Redesigning a nanobody against a bacterial RelE/ParE toxin

The starting nanobody grips its target, a RelE/ParE family toxin from a bacterial type II toxin-antitoxin system, mainly through CDR3.

Toxin: MVFIESSRFSDRRRRYLDDDAFRSLQNLILMHPEQGRLIRGGRGLRKIRFAPSGRGKSGAFRVIYYLAVGESIIYLLDLYSKSDKDDLTPDEIKALAALIKP

Starting nanobody: EVQLQASGGGLVQAGGSLRLSCAASGSGFRILGMAWYRQSPGKERELVAKSTSLGTYYADSVKGRFTISNDAAKNTVDLQMNSLKPEDTAVYYCNALYASGDDDDPVYSLVWGQGTQVTVSS

Numbering runs sequentially along each chain, without an antibody scheme. The nanobody's Tyr108 pairs its backbone with a toxin strand at Arg49 and Ala51, while its Leu97 and Leu110 rest on a toxin helix. Nearby, CDR1 reaches the toxin's His32.

Every structure and outcome here comes from computer prediction, and none from a bench measurement. Each candidate carries one or more replacements in the template, meaning the best design so far.

1. L110S changes a CDR3 leucine that lies against the toxin's Ser24. Predicted affinity holds steady, and the template stays. The serine hydrogen-bonds to Ser24, and its backbone to the toxin's Ser53, so polar contacts may make up for the lost packing.

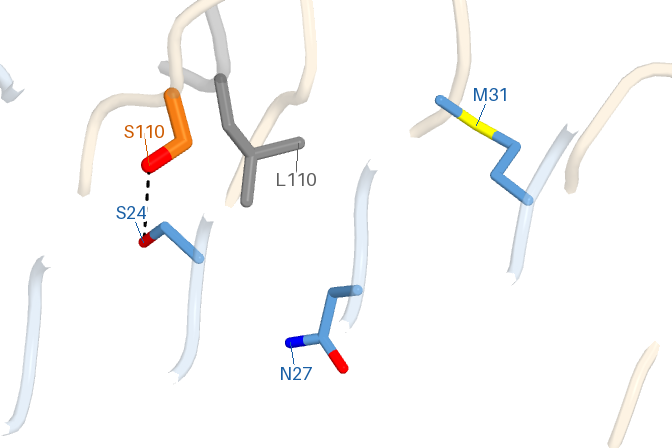
L110S beside toxin Ser24, Asn27 and Met31, with the old side chain gray, the new one orange and toxin residues blue. Each close-up shows one of several predicted models, with close polar atoms joined by dashes; the text follows the consensus of the predictions, so the two can differ.

2. S53N alters a CDR2 serine that only grazes the toxin's His32. No real change in affinity is expected. The asparagine finds no lasting partner, and there was little contact to lose.

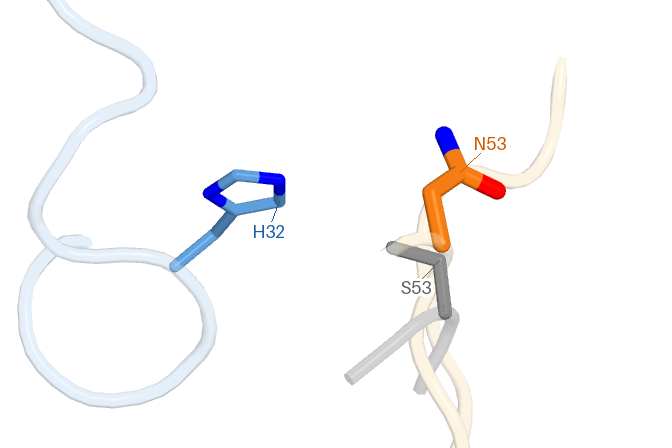
S53N near toxin His32.

3. L32Q+K50I+D105W+P106A spans all three CDRs. Leu32 makes a backbone hydrogen bond to the toxin's His32, and Lys50 skims its Leu30 and Met31. Asp105 forms salt bridges with the toxin's Arg49 and Arg62, and Pro106 brushes Arg49. The set is expected to reduce affinity sharply. No reliable binding arrangement emerges; losing the salt bridges is a plausible cause, but the blame cannot be divided.

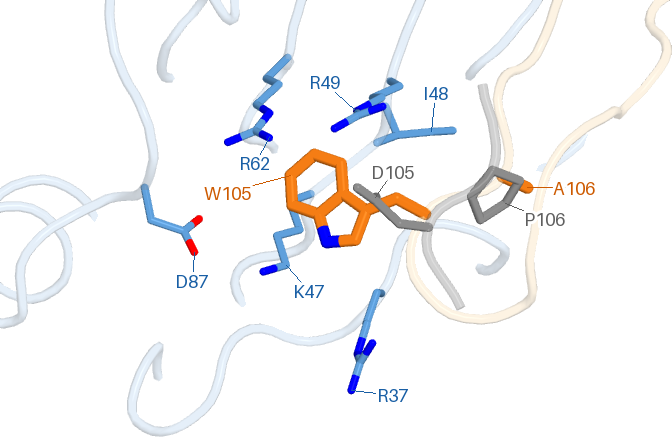
D105W and P106A with toxin residues including Arg37, Arg49 and Arg62.

4. L32H+T52M+L97F+Y108E again changes Leu32, along with Thr52, which lightly touches the toxin's Met31 and His32. Leu97 sits on the toxin's Leu28 and Met31, and Tyr108 on its Leu28, Gln35 and Ile48. Predicted affinity falls steeply. The model cannot place this candidate with confidence. Putting a charged glutamate against hydrophobic residues is one suspect among several.

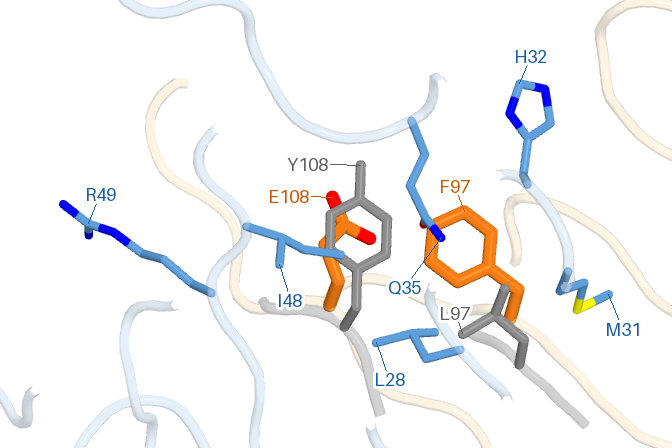
Y108E and L97F among toxin Leu28, Met31, Gln35 and Ile48.

5. V107D replaces a CDR3 valine nestled against the toxin's Arg49 and Ala51. This is expected to reduce affinity greatly, and the docking becomes uncertain. An acid beside an arginine can look attractive, but this position probably needs nonpolar packing, and partly burying a charge is costly.

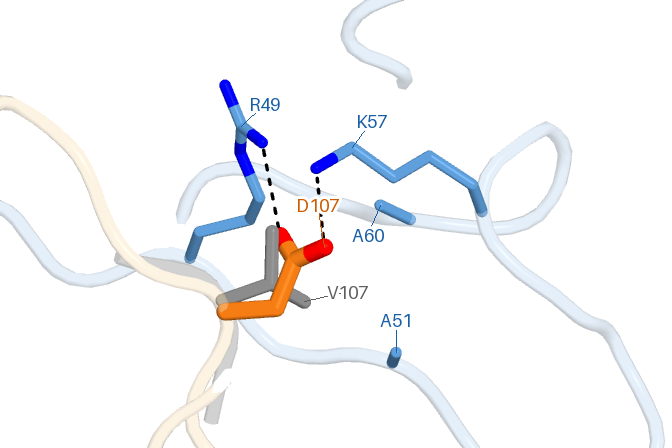
V107D with toxin Arg49, Ala51, Lys57 and Ala60.

6. K50L isolates the CDR2 lysine at the edge of the toxin's Leu30 and Met31. A large loss of affinity is predicted, with no dependable placement. Such faint contacts do not explain the result, though the lysine's length or amino group may matter.

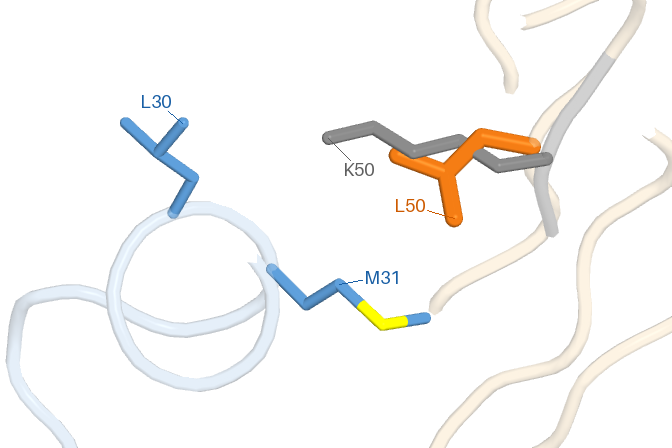
K50L laid onto the template's pose, near toxin Leu30 and Met31.

7. Y108F+S109P changes the strand-pairing tyrosine and a serine that hydrogen-bonds to the backbone of the toxin's Ala51. The pair is expected to reduce affinity severely. The complex is no longer clearly defined. Both hydroxyls are gone, and proline may distort the paired backbone, but neither replacement is tested alone.

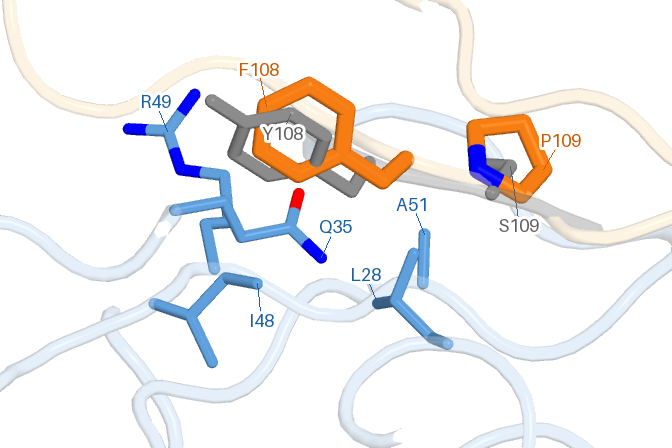
Y108F and S109P with toxin Leu28, Gln35, Ile48, Arg49 and Ala51.

8. G33K adds a side chain to a CDR1 glycine just within reach of the toxin's Met31. Affinity is expected to stay about level. The lysine lies against Met31, which suggests there is room here but little to gain from this contact.

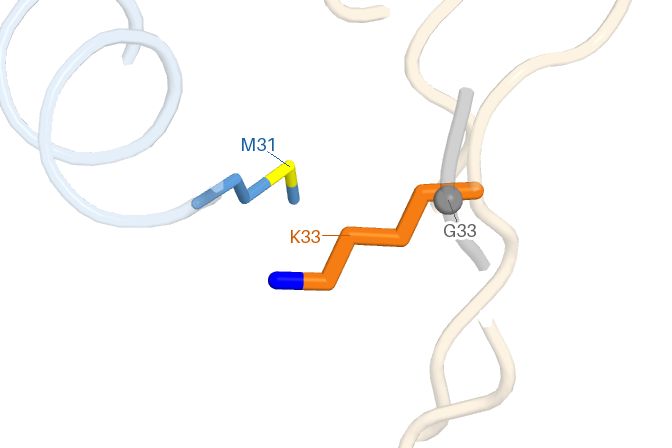
G33K next to toxin Met31.

9. D105A removes the CDR3 carboxylate that pairs with the toxin's Arg49 and Arg62. It is expected to reduce affinity, and the model loses confidence in the fit. Alanine cannot complement the arginines, so the charge pairing probably helps anchor the loop.

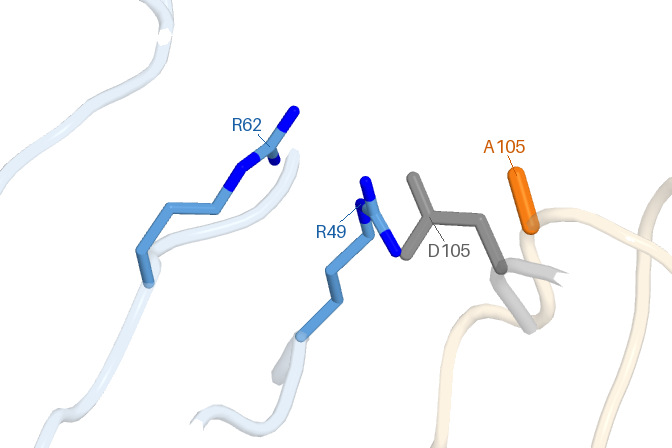
D105A facing toxin Arg49 and Arg62.

10. L32T changes only the CDR1 leucine whose backbone bonds to the toxin's His32. It is expected to enhance affinity greatly, and this candidate becomes the template. Threonine hydrogen-bonds to the toxin's Gln35. The nanobody's Ala35 and Lys50 also settle against the toxin's Met31, with Lys50 bonding to its backbone. A short polar side chain seems to let this whole face sit closer.

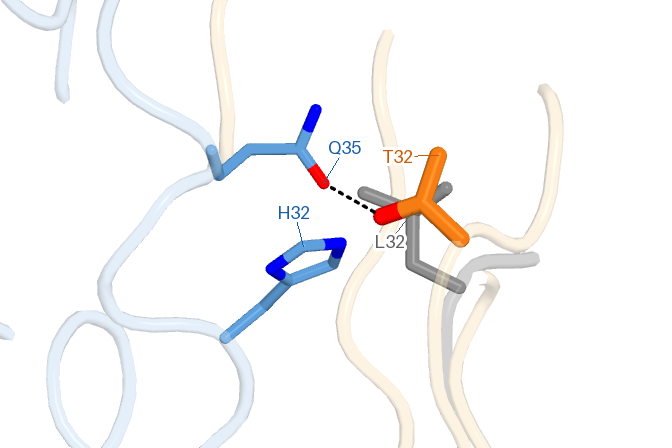
L32T beside toxin His32 and Gln35.

11. T32N+L97M exchanges that threonine, bonded to the toxin's Gln35, and the leucine covering its Leu28 and Met31. Together they are expected to enhance affinity, and both are carried forward. Asparagine keeps the Gln35 bond, while methionine extends the packing to the toxin's His32 and Gln35. Its flexible chain may fill the space better, although the credit cannot be separated.

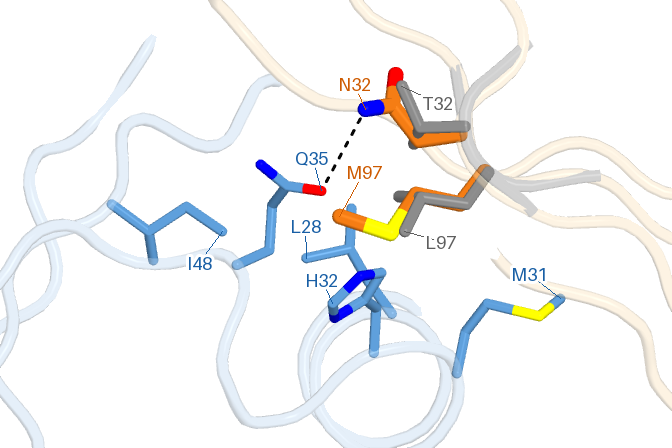
L97M and T32N with toxin Leu28, Met31, His32 and Gln35.

12. D104S+Y108T changes an aspartate whose backbone bonds to the toxin's Arg37, and the tyrosine, which by now also hydrogen-bonds to its Gln35. The prediction is a large drop in affinity. The backbone bonds survive, and threonine still touches the toxin's Leu28 and Ile48, but both it and the nanobody's Asn32 lose hold of Gln35. Strand pairing probably cannot compensate for the missing ring and its reach.

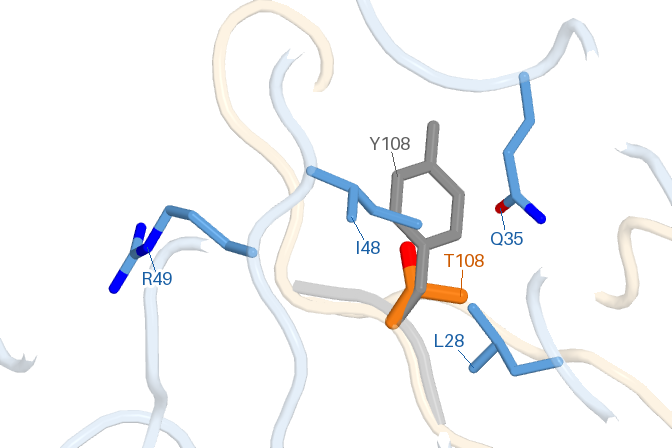
Y108T with toxin Leu28, Gln35, Ile48 and Arg49.

13. L54E+Y57I alters two CDR2 residues: Leu54 leans on the toxin's His32, and Tyr57 has no consistent contact. Expected affinity is essentially unchanged, so the template stands. Glutamate keeps the His32 packing despite approaching the toxin's like-charged Glu34, and isoleucine stays clear of the interface. The nanobody's Met97 slips off His32 at no apparent net cost.

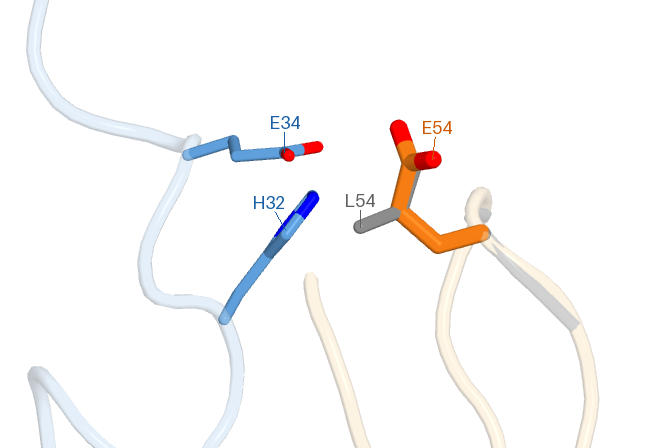
L54E near toxin His32 and Glu34.

14. S53D+L54E+S100L+D102S combines CDR2 and CDR3 replacements. Ser53 now hydrogen-bonds to the toxin's His32, where Leu54 also rests. Ser100 has no stable partner, and Asp102 grazes the toxin's Lys57. The combination is expected to enhance affinity and becomes the template. Asp53 and Glu54 maintain the His32 contacts, while Leu100 and Val107 gain packing on Lys57, and Ser102 makes no lasting contact. Covering the lysine's hydrocarbon stem may outweigh the loss of the Asp105 bridge to toxin Arg62 and of Met97's contact with His32, but no single replacement can claim the gain.

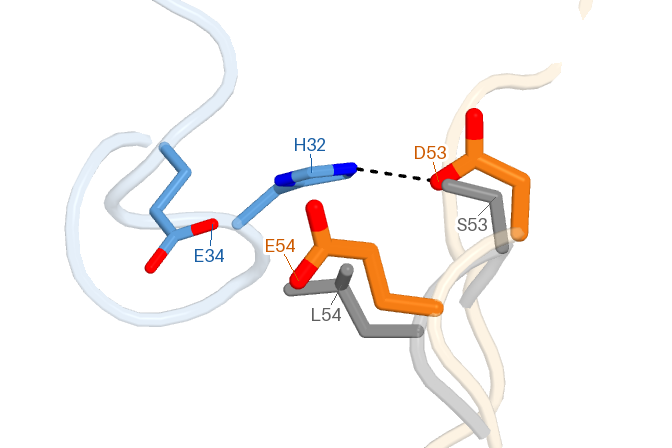
L54E and S53D with toxin His32 and Glu34.

15. Y98A+G101N+D103E+P106T changes CDR3 residues that lightly touch the toxin's Ser53, Lys57, Arg37 and Arg49, respectively. This candidate is expected to reduce affinity. Asn101 gains a backbone bond to Lys57, Ala98 and Glu103 have no steady partners, and Thr106 still brushes Arg49. The contacts explain little; replacing glycine and proline may disturb the loop's shape.

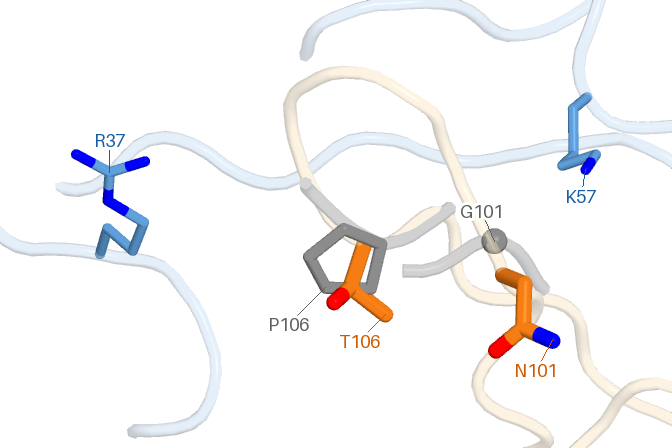
G101N and P106T with toxin Arg37 and Lys57.

16. L100V+G101N+Y108T+L110K changes the leucine and glycine beside the toxin's Lys57, the central tyrosine, and Leu110, which now rests on the toxin's Asn27 and Leu28. Predicted affinity drops heavily, and no trustworthy complex results. Losing the tyrosine is a likely contributor, as in candidate 12, though other packing is altered too.

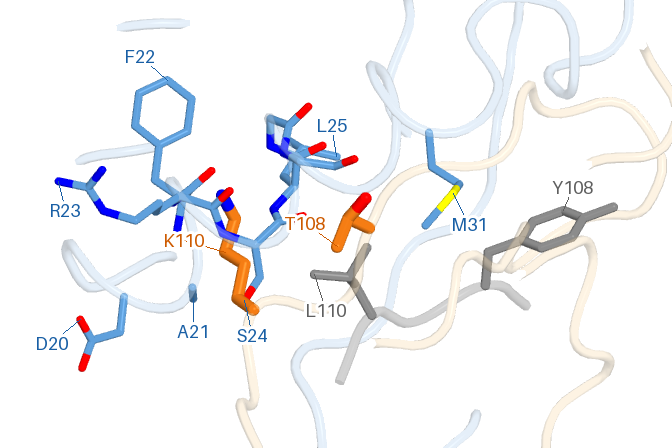
Y108T and L110K laid onto the template's pose, near toxin Ser24, Asn27 and Met31.

Candidate 14 is the best design overall, differing from the start by L32N+S53D+L54E+L97M+S100L+D102S. Its interface is modelled with confidence, and it is expected to bind far more strongly than the starting nanobody.

Final nanobody: EVQLQASGGGLVQAGGSLRLSCAASGSGFRINGMAWYRQSPGKERELVAKSTDEGTYYADSVKGRFTISNDAAKNTVDLQMNSLKPEDTAVYYCNAMYALGSDDDPVYSLVWGQGTQVTVSS

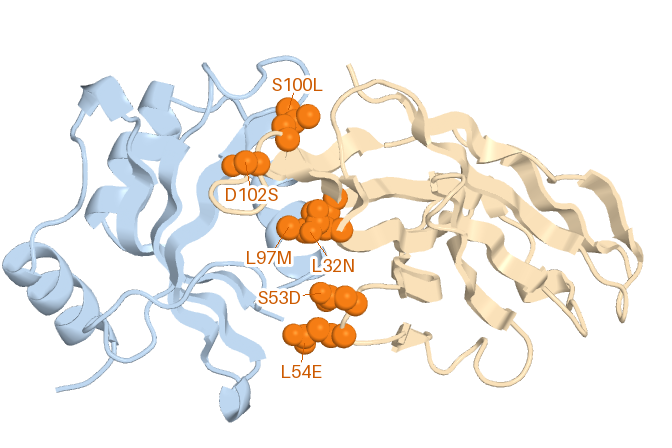
The final complex, with the toxin pale blue, the nanobody pale orange and the changed side chains as orange spheres.

Against this toxin, the predictions favor a CDR3 paired with the target strand at Arg49 and Ala51. On the nanobody, they favor an acid at 105, nonpolar valine at 107, and tyrosine at 108 to span the toxin's Leu28, Gln35 and Ile48, with serine at 109 bonding to the strand.

Around that core, they favor a short polar residue at nanobody position 32 for the toxin's Gln35, and lysine at 50 for the backbone of its Leu30 and Met31. Methionine at 97 and leucine at 100 add hydrophobic packing, though each is supported only in combination. Nanobody positions 33, 53, 54, 57 and 110 tolerate some variation.

The predictions argue against an acid at 107, removing the charge at 105, or leucine at 50. Candidates that replace Tyr108 also fare badly, always alongside other changes, so that tyrosine is best left in place.